A tyrosine on a loop, close to a proline and a phenylalanine and just past a short helix, was the most distinctive residue of this site. The target was a DUF4143 domain-containing protein from Eubacteriales, possibly just one domain of it, and the binder was an antibody Fv. All structures here were computed, and every verdict on binding came from a prediction of the interface, not a measurement.

Target sequence: MGSMEKEILVLMSQVRCATEQQFNKFFSKKRKIMKSPHKKTLRKMCREFTLKKYPCNVVYGEYKDSSGIYYLNGGKTYKGKELLKVILGSEIVLKMESSGYEIKRFYRNVTVDKDKYDIYIEYVDKDKKLKQKLIDIKLTEVFKMSKYKNLHAKVLNSTIPFYEVPEVLLISQDNNFDKKRLMSINENVKIVDIKLENLIKYL

Starting Fv: VH: EVQLQQSGVELVRAGSSVKMSCKASGYDTSFSIDNWVKQRPGQGLEWIGYNRAYNGKTTYNEKFKGKTTLTVDKSSNTAYMQLRSLTSEDSAVYFCARHAFNKKKPGRQYWGQGTTLTVSS VL: DIQMTQIPSSLSASLGDRVSISCRASQDISDYVNWYQQKPDGTIKLLIYFAAFLLSGVPSRFSGSGSGTDYSLTISNLEQEDIATYFCQQFFGRRPTFGGGTKLEIK

In silico complex, binder last:
């Protein structure tokens, strides 16, 4: 098994699915020995039934991905808004991995107290400190800021053992939130654009 | 800085009850979990239970159900533990420990100095 | 409940030595381990959280490691103030449990 195949397997075991565009971005930050060496490996893994490839045509505002999407064989597949959330989750992981962050845990669809969050991520930052964050992906204009109220108390009622009050990364296409009201509810909520251009800033 | 001040030494007769206190003071008295821990002489630490300040929920180690009652008076920022039907097996040092969260800083763990309980026949 | 088996129960070492204390959990606890120091006067403090992360103000000669069911606390370059009893504690479930403790003495 080649080193690139092992790397793809490690990434896929963590994220469960990723698009060809996401793999292209991830591997473009590596050495440029071959034009697209990962594409050959991905085709091989599909021929061997390690992965399955499906069409992907996701458009949501400025976020676009019309490349193929790869799943671990036997894994759950997604459509619609759920697919967009899953792809954005994979993008976060791959971007963090390619930026040198060590991800300890990545969970989708977690519950804290009675509130649901799209992602929990636990990682080691550049200063070698453990960080715990919650991530929400806002796909509609209807949005309840009240879930972020008293988060410092709500994390005490969670199966996730929080050591600190997590920052919440709110991924949104619309930057015209009432940021003043949001900050008065919870100053630890940070708004990240849907293309994740300012994600690393908050890590 | 948060300090946990526990009530003083208790010498009590078997069969009676005792109620110990753990008062938090300091600038950072945020929401917390108040744990209680038992240490018998020459033995390790044994978790008794906790009270969550946010919702008042109490969780007990099964060994201490029926034996203990954990309460919190939020107005005085004081946690209490009552032990009933005392026997010599209850002679121990009892610690309170608070895991307190600050909105901007990592959570902090604070320990009281311990309350020594001696149960006499 | 998850049992924590801590060894050794006591340890005698010289100043400057490197010592290790181990804890084994009865199941995978996913790095949800704290290490505590209890000084001879009875005071207790947290040294290490999530298996490996030192609290601020804890000397760098302390380190934690391990994964799954097996965890350890290492003290390098022992100093006199390290005389204490050390406890591991799991917090994987809602019912935390402690190891039996390791009493460290300097000979």
């Amino acid at each position: 098994m080649g080193s690139m195949e092992k790397e793809i397997l490690v990434l896929m075991s963590q994220v469960r699915c990723a698009t060809e565009q996401q793999f292209n971005k991830f591997f473009s930050k590596k050495r440029k020995i071959m034009k697209s060496p990962h594409k050959k490996t991905l085709r091989k893994m599909c021929r061997e039934f390690t992965l399955k490839k499906y069409p992907c045509n996701v458009v949501y505002g400025e976020y676009k991905d019309s490349s193929g999407i790869y799943y671990l064989n036997g894994g759950k597949t997604y459509k619609g808004k759920e697919l967009l959330k899953v792809i954005l989750g994979s993008e976060i992981v791959l971007k963090m991995e390619s930026s040198g962050y060590e991800i300890k845990r990545f969970y989708r669809n977690v519950t804290v107290d009675k509130d649901k969050y799209d992602i929990y991520i636990e990682y080691v930052d550049k200063d070698k400190k453990l960080k715990q964050k919650l991530i929400d992906i806002k796909l509609t204009e209807v949005f309840k800021m009240s879930k972020y109220k008293n988060l410092h108390a709500k994390v005490l009622n969670s199966t996730i053992p929080f050591y600190e009050v997590p920052e919440v990364l709110l991924i949104s296409q619309d930057n015209n939130f009432d940021k003043k009201r949001l900050m008065s509810i919870n100053e630890n909520v940070k708004i990240v654009d849907i293309k994740l251009e300012n994600l690393i800033k908050y890590l | 800085e948060v300090q946990l001040q526990q009530s003083g030494v208790e010498l009590v007769r078997a069969g009676s009850s005792v109620k110990m206190s753990c008062k938090a003071s300091g600038y950072d008295t945020s929401f917390s979990i108040d744990n209680w821990v038992k240490q018998r002489p020459g033995q390790g630490l044994e978790w008794i239970g906790y009270n969550r300040a946010y919702n008042g929920k109490t969780t007990y180690n099964e060994k201490f159900k029926g034996k203990t009652t954990l309460t919190v008076d939020k107005s005085s920022n004081t946690a209490y533990m009552q032990l009933r039907s005392l026997t010599s097996e209850d002679s121990a040092v009892y610690f309170c420990a608070r895991h307190a969260f600050n909105k901007k800083k990592p959570g902090r763990q604070y320990w009281g100095q311990g309350t020594t309980l001696t149960v006499s026949s | 409940d998850i049992q924590m088996t801590q060894i050794p129960s006591s340890l005698s070492a010289s100043l400057g030595d490197r010592v290790s204390i181990s804890c084994r959990a009865s199941q995978d606890i996913s790095d949800y381990v704290n290490w505590y120091q209890q000084k001879p006067d009875g005071t207790i403090k947290l040294l290490i959280y999530f298996a490996a992360f030192l609290l601020s103000g804890v000397p760098s000669r302390f380190s934690g490691s391990g994964s799954g069911t097996d965890y350890s606390l290492t003290i390098s370059n022992l100093e006199q103030e390290d005389i204490a009893t050390y406890f591991c504690q799991q917090f994987f479930g809602r019912r935390p449990t402690f190891g039996g403790g390791t009493k460290l003495e300097i000979k």

H: and L: mark the heavy and light chains, and unprefixed residues belong to the target. Numbering runs sequentially along each chain, not by an antibody scheme. Each mutant was made from, and compared with, the best design so far, called the working design.

The first replacement was L to K at position L:55, in CDR-L2, where the leucine grazed that tyrosine, Y163. It was predicted to stabilize the complex and entered the working design. The lysine also only grazed Y163, but H:H99 gained a hydrogen bond to the Y163 backbone as H:G107 lost one, and L:F53 reached K129. The benefit was probably indirect.

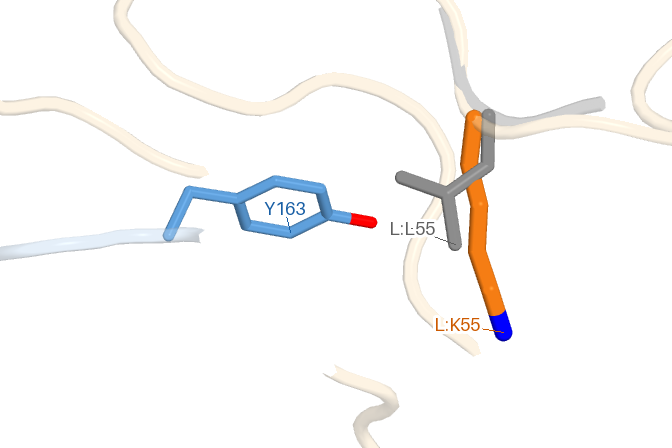
L to K at L:55 beside Y163, with the old side chain gray, the new one orange and target residues blue. In every panel, a dashed line is a polar contact in that particular model; some don't hold up in repeat predictions, and the text doesn't count them.

Next came Y to F at position L:32, in CDR-L1. The tyrosine lay against R105 and P161 and hydrogen-bonded to R105. Computed binding went down sharply, and no reliable pose emerged. Phenylalanine lacks only the hydroxyl, which suggested that a polar tip mattered beside the arginine.

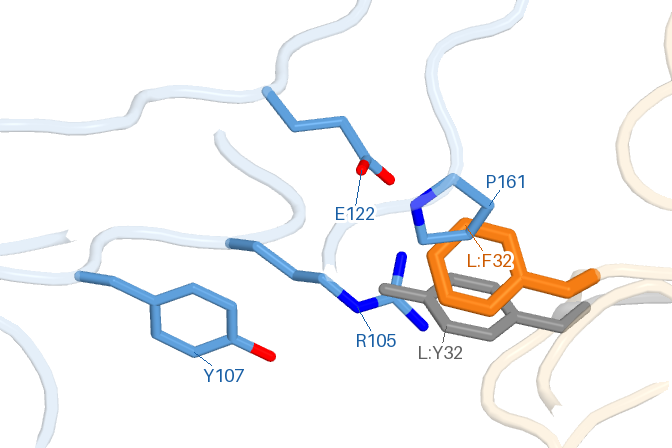
Y to F at L:32, with R105, Y107, E122 and P161.

K to A at position H:105 changed a CDR-H3 residue with no consistent target contact. The mutant was predicted to destabilize the complex severely. Alanine made no lasting contact either, and the H:H99 bond to the Y163 backbone disappeared. Perhaps the loop shifted, but the contacts did not explain so large an effect.

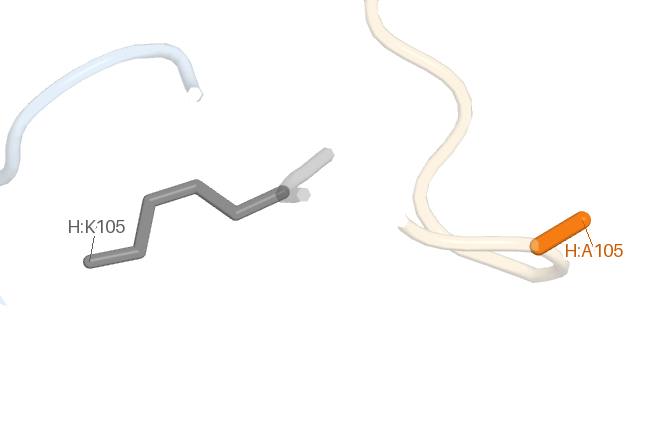
K to A at H:105, with no target residue near enough to draw.

In CDR-L3, F to N at position L:91 exchanged a ring that rested on P161. Computed binding fell steeply, leaving no dependable placement for the Fv. Aromatic faces pair well with proline, and a small polar amide probably could not cover it.

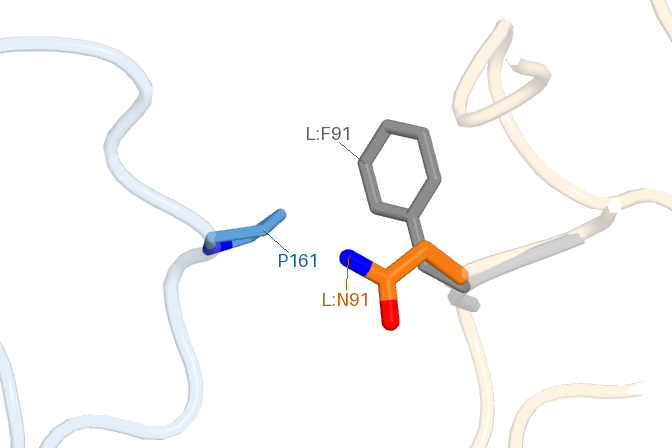
F to N at L:91, beside P161.

Y to L at position L:49 altered a framework residue that packed against Y163. A large destabilization was predicted, and the pose became uncertain. Leucine is hydrophobic too, so the fit likely depended on something more specific, such as tyrosine's flat ring or hydroxyl.

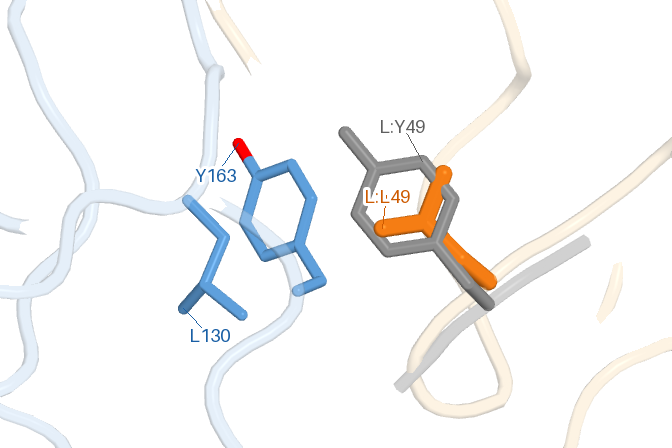
Y to L at L:49, with L130 and Y163.

The CDR-L1 aspartate involved in D to N at position L:31 formed a salt bridge with K104. Computed binding stayed about level, and the working design was kept. Asparagine gave up the bridge and only brushed R105. The charge pair apparently added little, as often happens where water competes for it.

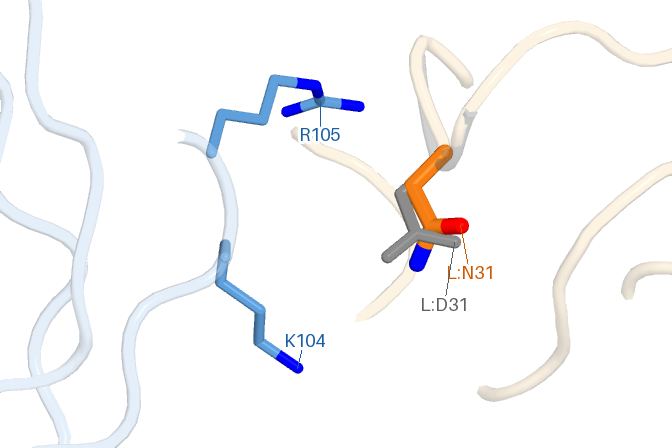
D to N at L:31, with K104 and R105.

Y to D at position L:32 returned to the tyrosine against R105 and P161. This was predicted to destabilize the complex greatly, with no trustworthy pose. An acid might seem a natural partner for R105, but aspartate is short and presumably left the proline uncovered.

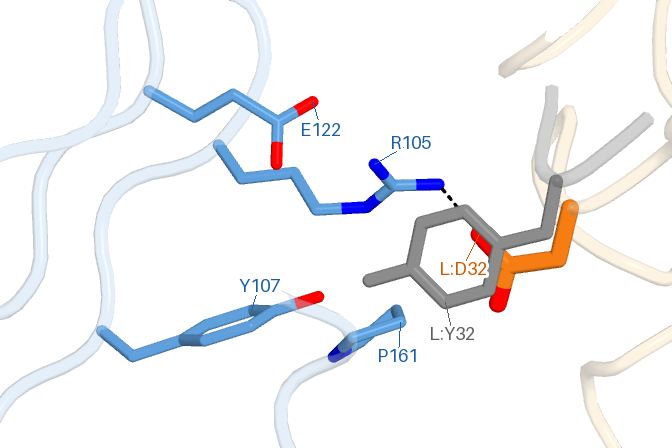
Y to D at L:32, with R105, Y107, E122 and P161.

One mutant combined F to S at position H:31, in CDR-H1, with K to E at position H:103, in CDR-H3. The phenylalanine had touched H152 and A153 on the helix, and the lysine had leaned on H152. Computed binding went up, and both were carried forward.

Each new residue kept contact with H152. The serine hydrogen-bonded to its backbone and the glutamate to the histidine itself, while the H:E103 backbone bonded to N188. This end of the helix seemed to suit polar partners, though neither replacement was tested alone.

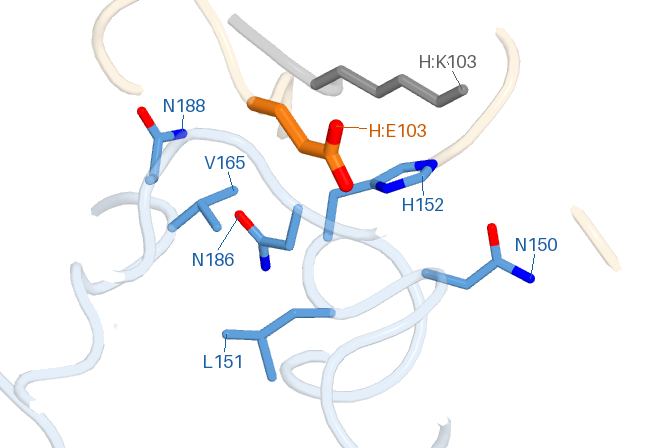
K to E at H:103, with N150, L151, H152, V165, N186 and N188.

Y to H at position L:32 was then paired with Y to G at position L:49. The former tyrosine still packed on R105 and P161, though now without its hydrogen bond, and the latter on Y163. Computed binding dropped heavily, and the pose was unresolved. A smaller ring and a missing side chain probably both cost packing, but their effects could not be separated.

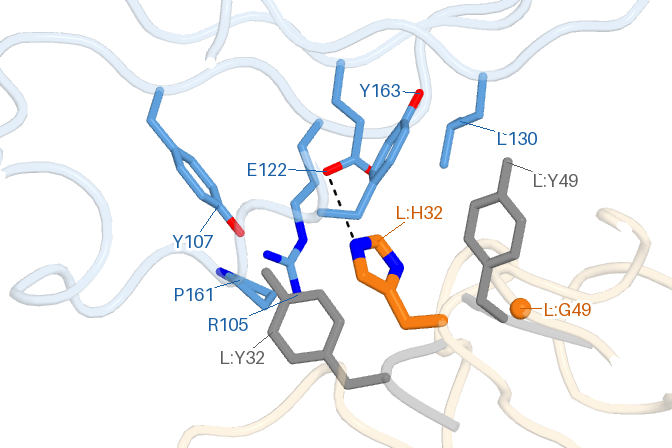
Y to H at L:32 and Y to G at L:49, with R105, Y107, E122, L130, P161 and Y163.

S to A at position H:32, a CDR-H1 residue that skimmed L156, came with Y to A at position L:49, beside Y163. The pair was predicted to destabilize the complex badly and gave no convincing pose. Given the leucine result, losing the tyrosine was the likelier cause.

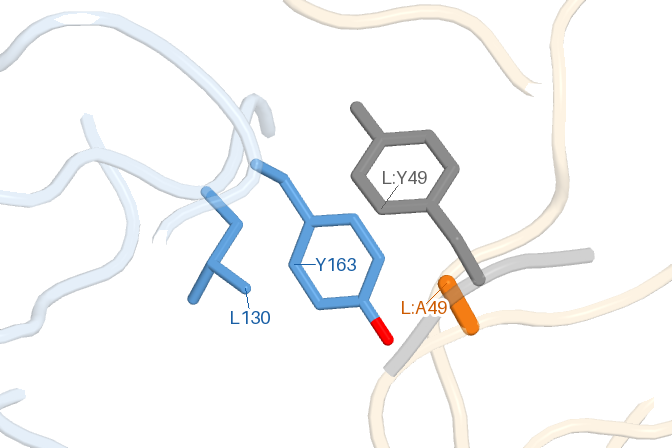
Y to A at L:49, with L130 and Y163.

Another mutant joined S to L at position L:30, whose backbone hydrogen-bonded to R105, with Y to M at position L:49, the partner of Y163. Computed binding went far down, and the Fv could not be placed reliably. A backbone bond can survive a side-chain change, so suspicion fell mainly on flexible methionine standing in for a rigid ring.

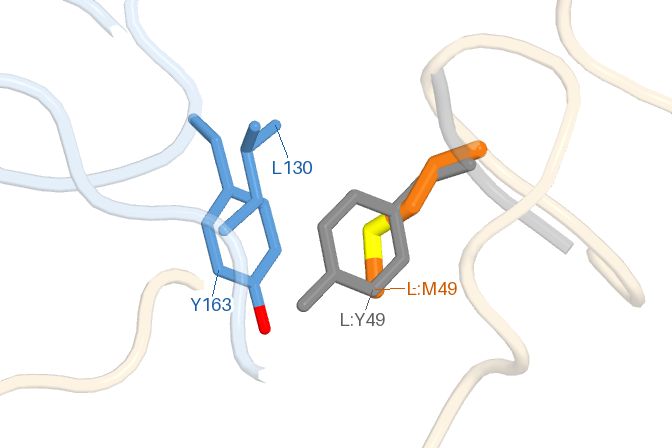
Y to M at L:49, with L130 and Y163.

N to T at position H:102, in CDR-H3 and just within reach of V165, accompanied Y to H at position L:32, against R105 and P161. The prediction was a much less stable complex with no settled pose. L:Y49 was intact this time, which pointed toward histidine being a poor substitute, although the threonine may have contributed.

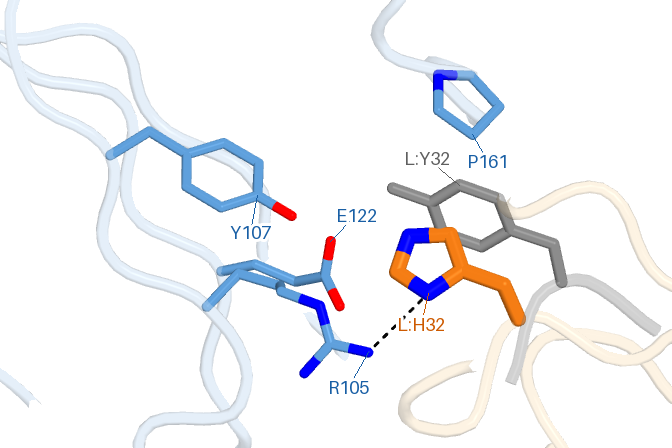
Y to H at L:32, with R105, Y107, E122 and P161.

H to L at position H:99 was tried with Y to L at position L:32. The CDR-H3 histidine packed on Y163 and bonded to its backbone, while the tyrosine covered R105 and P161. Computed binding declined drastically, without a credible pose. Leucine offers neither a ring nor a side-chain hydrogen bond, so either replacement could have been responsible.

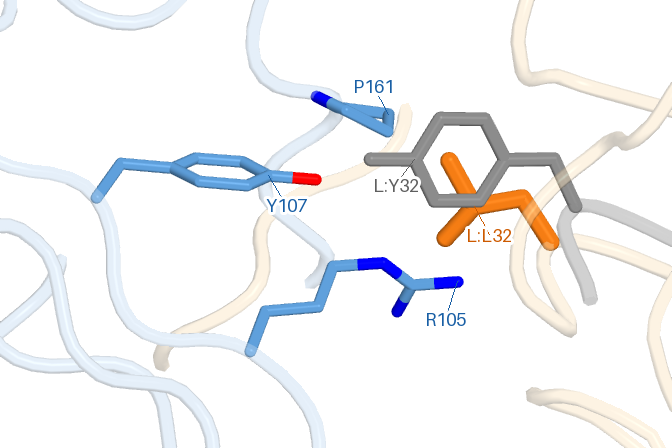
Y to L at L:32, with R105, Y107 and P161.

In CDR-H1, S to N at position H:30 was combined with I to R at position H:33. The serine had lightly touched H152, and the isoleucine had packed against L156. Together they were predicted to stabilize the complex, and both joined the working design.

The asparagine held no regular contact, while the arginine kept the L156 packing and hydrogen-bonded to that residue's backbone. Arginine suits a helix end, since its stem can lie on a leucine while its tip reaches a free carbonyl. H:R52 also gained a bond to N157, and H:E103 bonded to the L151 backbone and touched V165. The arginine was the plausible driver, but it was not isolated.

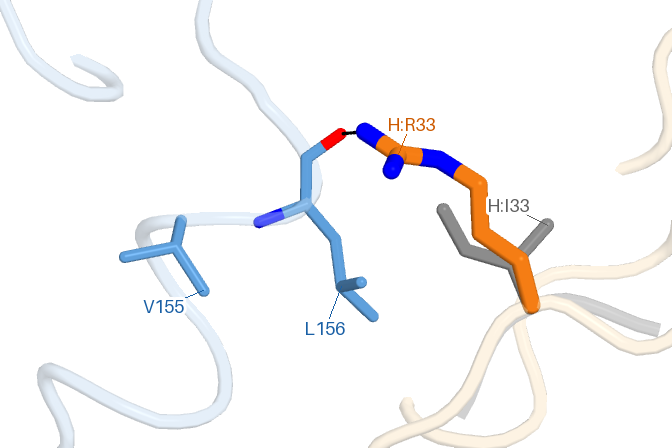
I to R at H:33, with V155 and L156.

R to I at position H:52, in CDR-H2, came with F to V at position H:101, in CDR-H3. The arginine had packed on L156 and bonded to its backbone and to N157, and the phenylalanine had nestled among V155, L156, F162, E164 and V165. Computed binding went down, and the mutant was dropped.

Isoleucine merely touched N157, and valine contacted H152, Y163, E164 and V165. H:S31 lost H152, and H:R33 no longer packed on L156. New contacts, including a bond from H:K57 to N157, apparently could not make up for loosening the grip on L156.

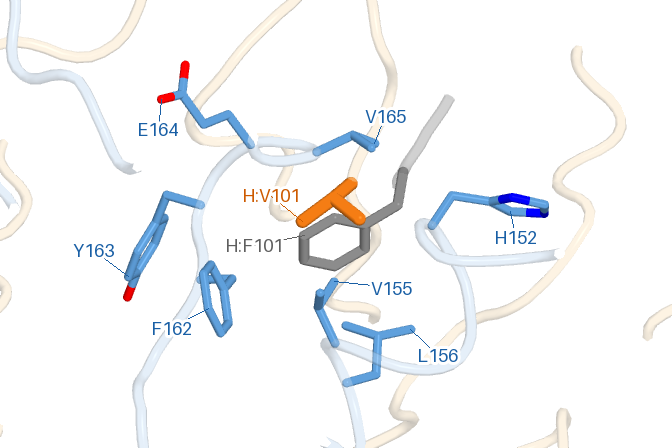
F to V at H:101, with H152, V155, L156, F162, Y163, E164 and V165.

Y to R at position H:54 and F to Y at position L:53 changed rings in CDR-H2 and CDR-L2. The tyrosine had rested on A153, and the phenylalanine on K104, V124, K129 and L130. Strong destabilization was predicted, and no firm pose was found. A charge over alanine or a hydroxyl in a largely nonpolar patch could each have been at fault.

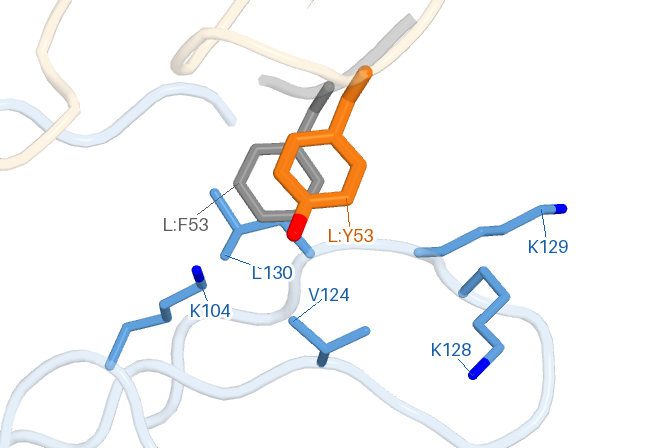
F to Y at L:53, with K104, V124, K128, K129 and L130.

S to Q at position L:30, backbone-bonded to R105, was paired with Y to W at position L:49, which by then touched both L130 and Y163. Computed binding went down a long way. Glutamine kept the backbone bond and added one to Y107, while tryptophan retained Y163 but lost L130. H:S31, H:H99 and H:E103 all lost bonds to the target's backbone, suggesting that the bulkier ring nudged the whole Fv, though the glutamine could not be cleared.

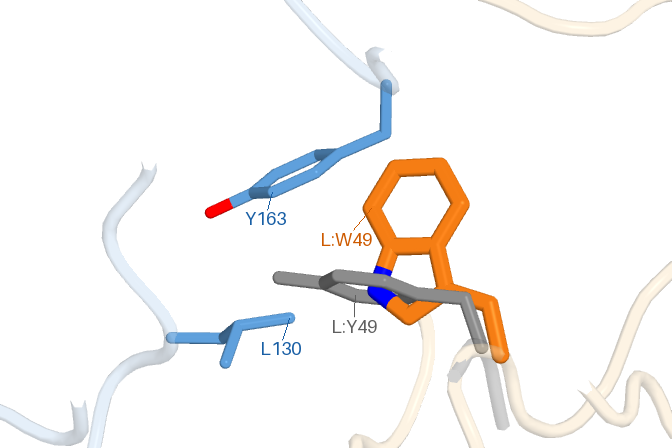
Y to W at L:49, with L130 and Y163.

The best design overall carried L:K55, H:N30, H:S31, H:R33 and H:E103. Its computed binding was far above that of the starting Fv, and its modelled interface was confident.

Final Fv: VH: EVQLQQSGVELVRAGSSVKMSCKASGYDTNSSRDNWVKQRPGQGLEWIGYNRAYNGKTTYNEKFKGKTTLTVDKSSNTAYMQLRSLTSEDSAVYFCARHAFNEKKPGRQYWGQGTTLTVSS VL: DIQMTQIPSSLSASLGDRVSISCRASQDISDYVNWYQQKPDGTIKLLIYFAAFLKSGVPSRFSGSGSGTDYSLTISNLEQEDIATYFCQQFFGRRPTFGGGTKLEIK

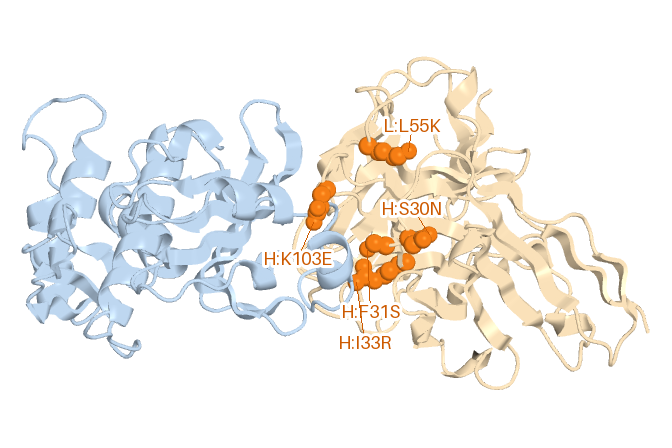
The final complex, with the target pale blue, the binder pale orange and side chains that differ from the start as orange spheres.

For this target, the predictions favored an aromatic light-chain surface: L:Y32 and L:F91 on P161, and L:Y49 on Y163, with L:F50 and L:F53 alongside on L130. Every mutant that replaced L:Y32 or L:Y49 fared far worse, even with another ring, although many carried a second replacement.

On the heavy chain, they favored side chains that both packed and hydrogen-bonded: H:S31 and H:E103 at H152, H:R33 and H:R52 at L156, and H:H99 at Y163, with the large hydrophobic H:F101 between helix and loop. The salt bridge from L:D31 to K104 appeared dispensable. The things to avoid were shrinking or reshaping the central rings, uncovering L156, and assuming that a CDR-H3 residue without contacts, such as H:K105, was free to change.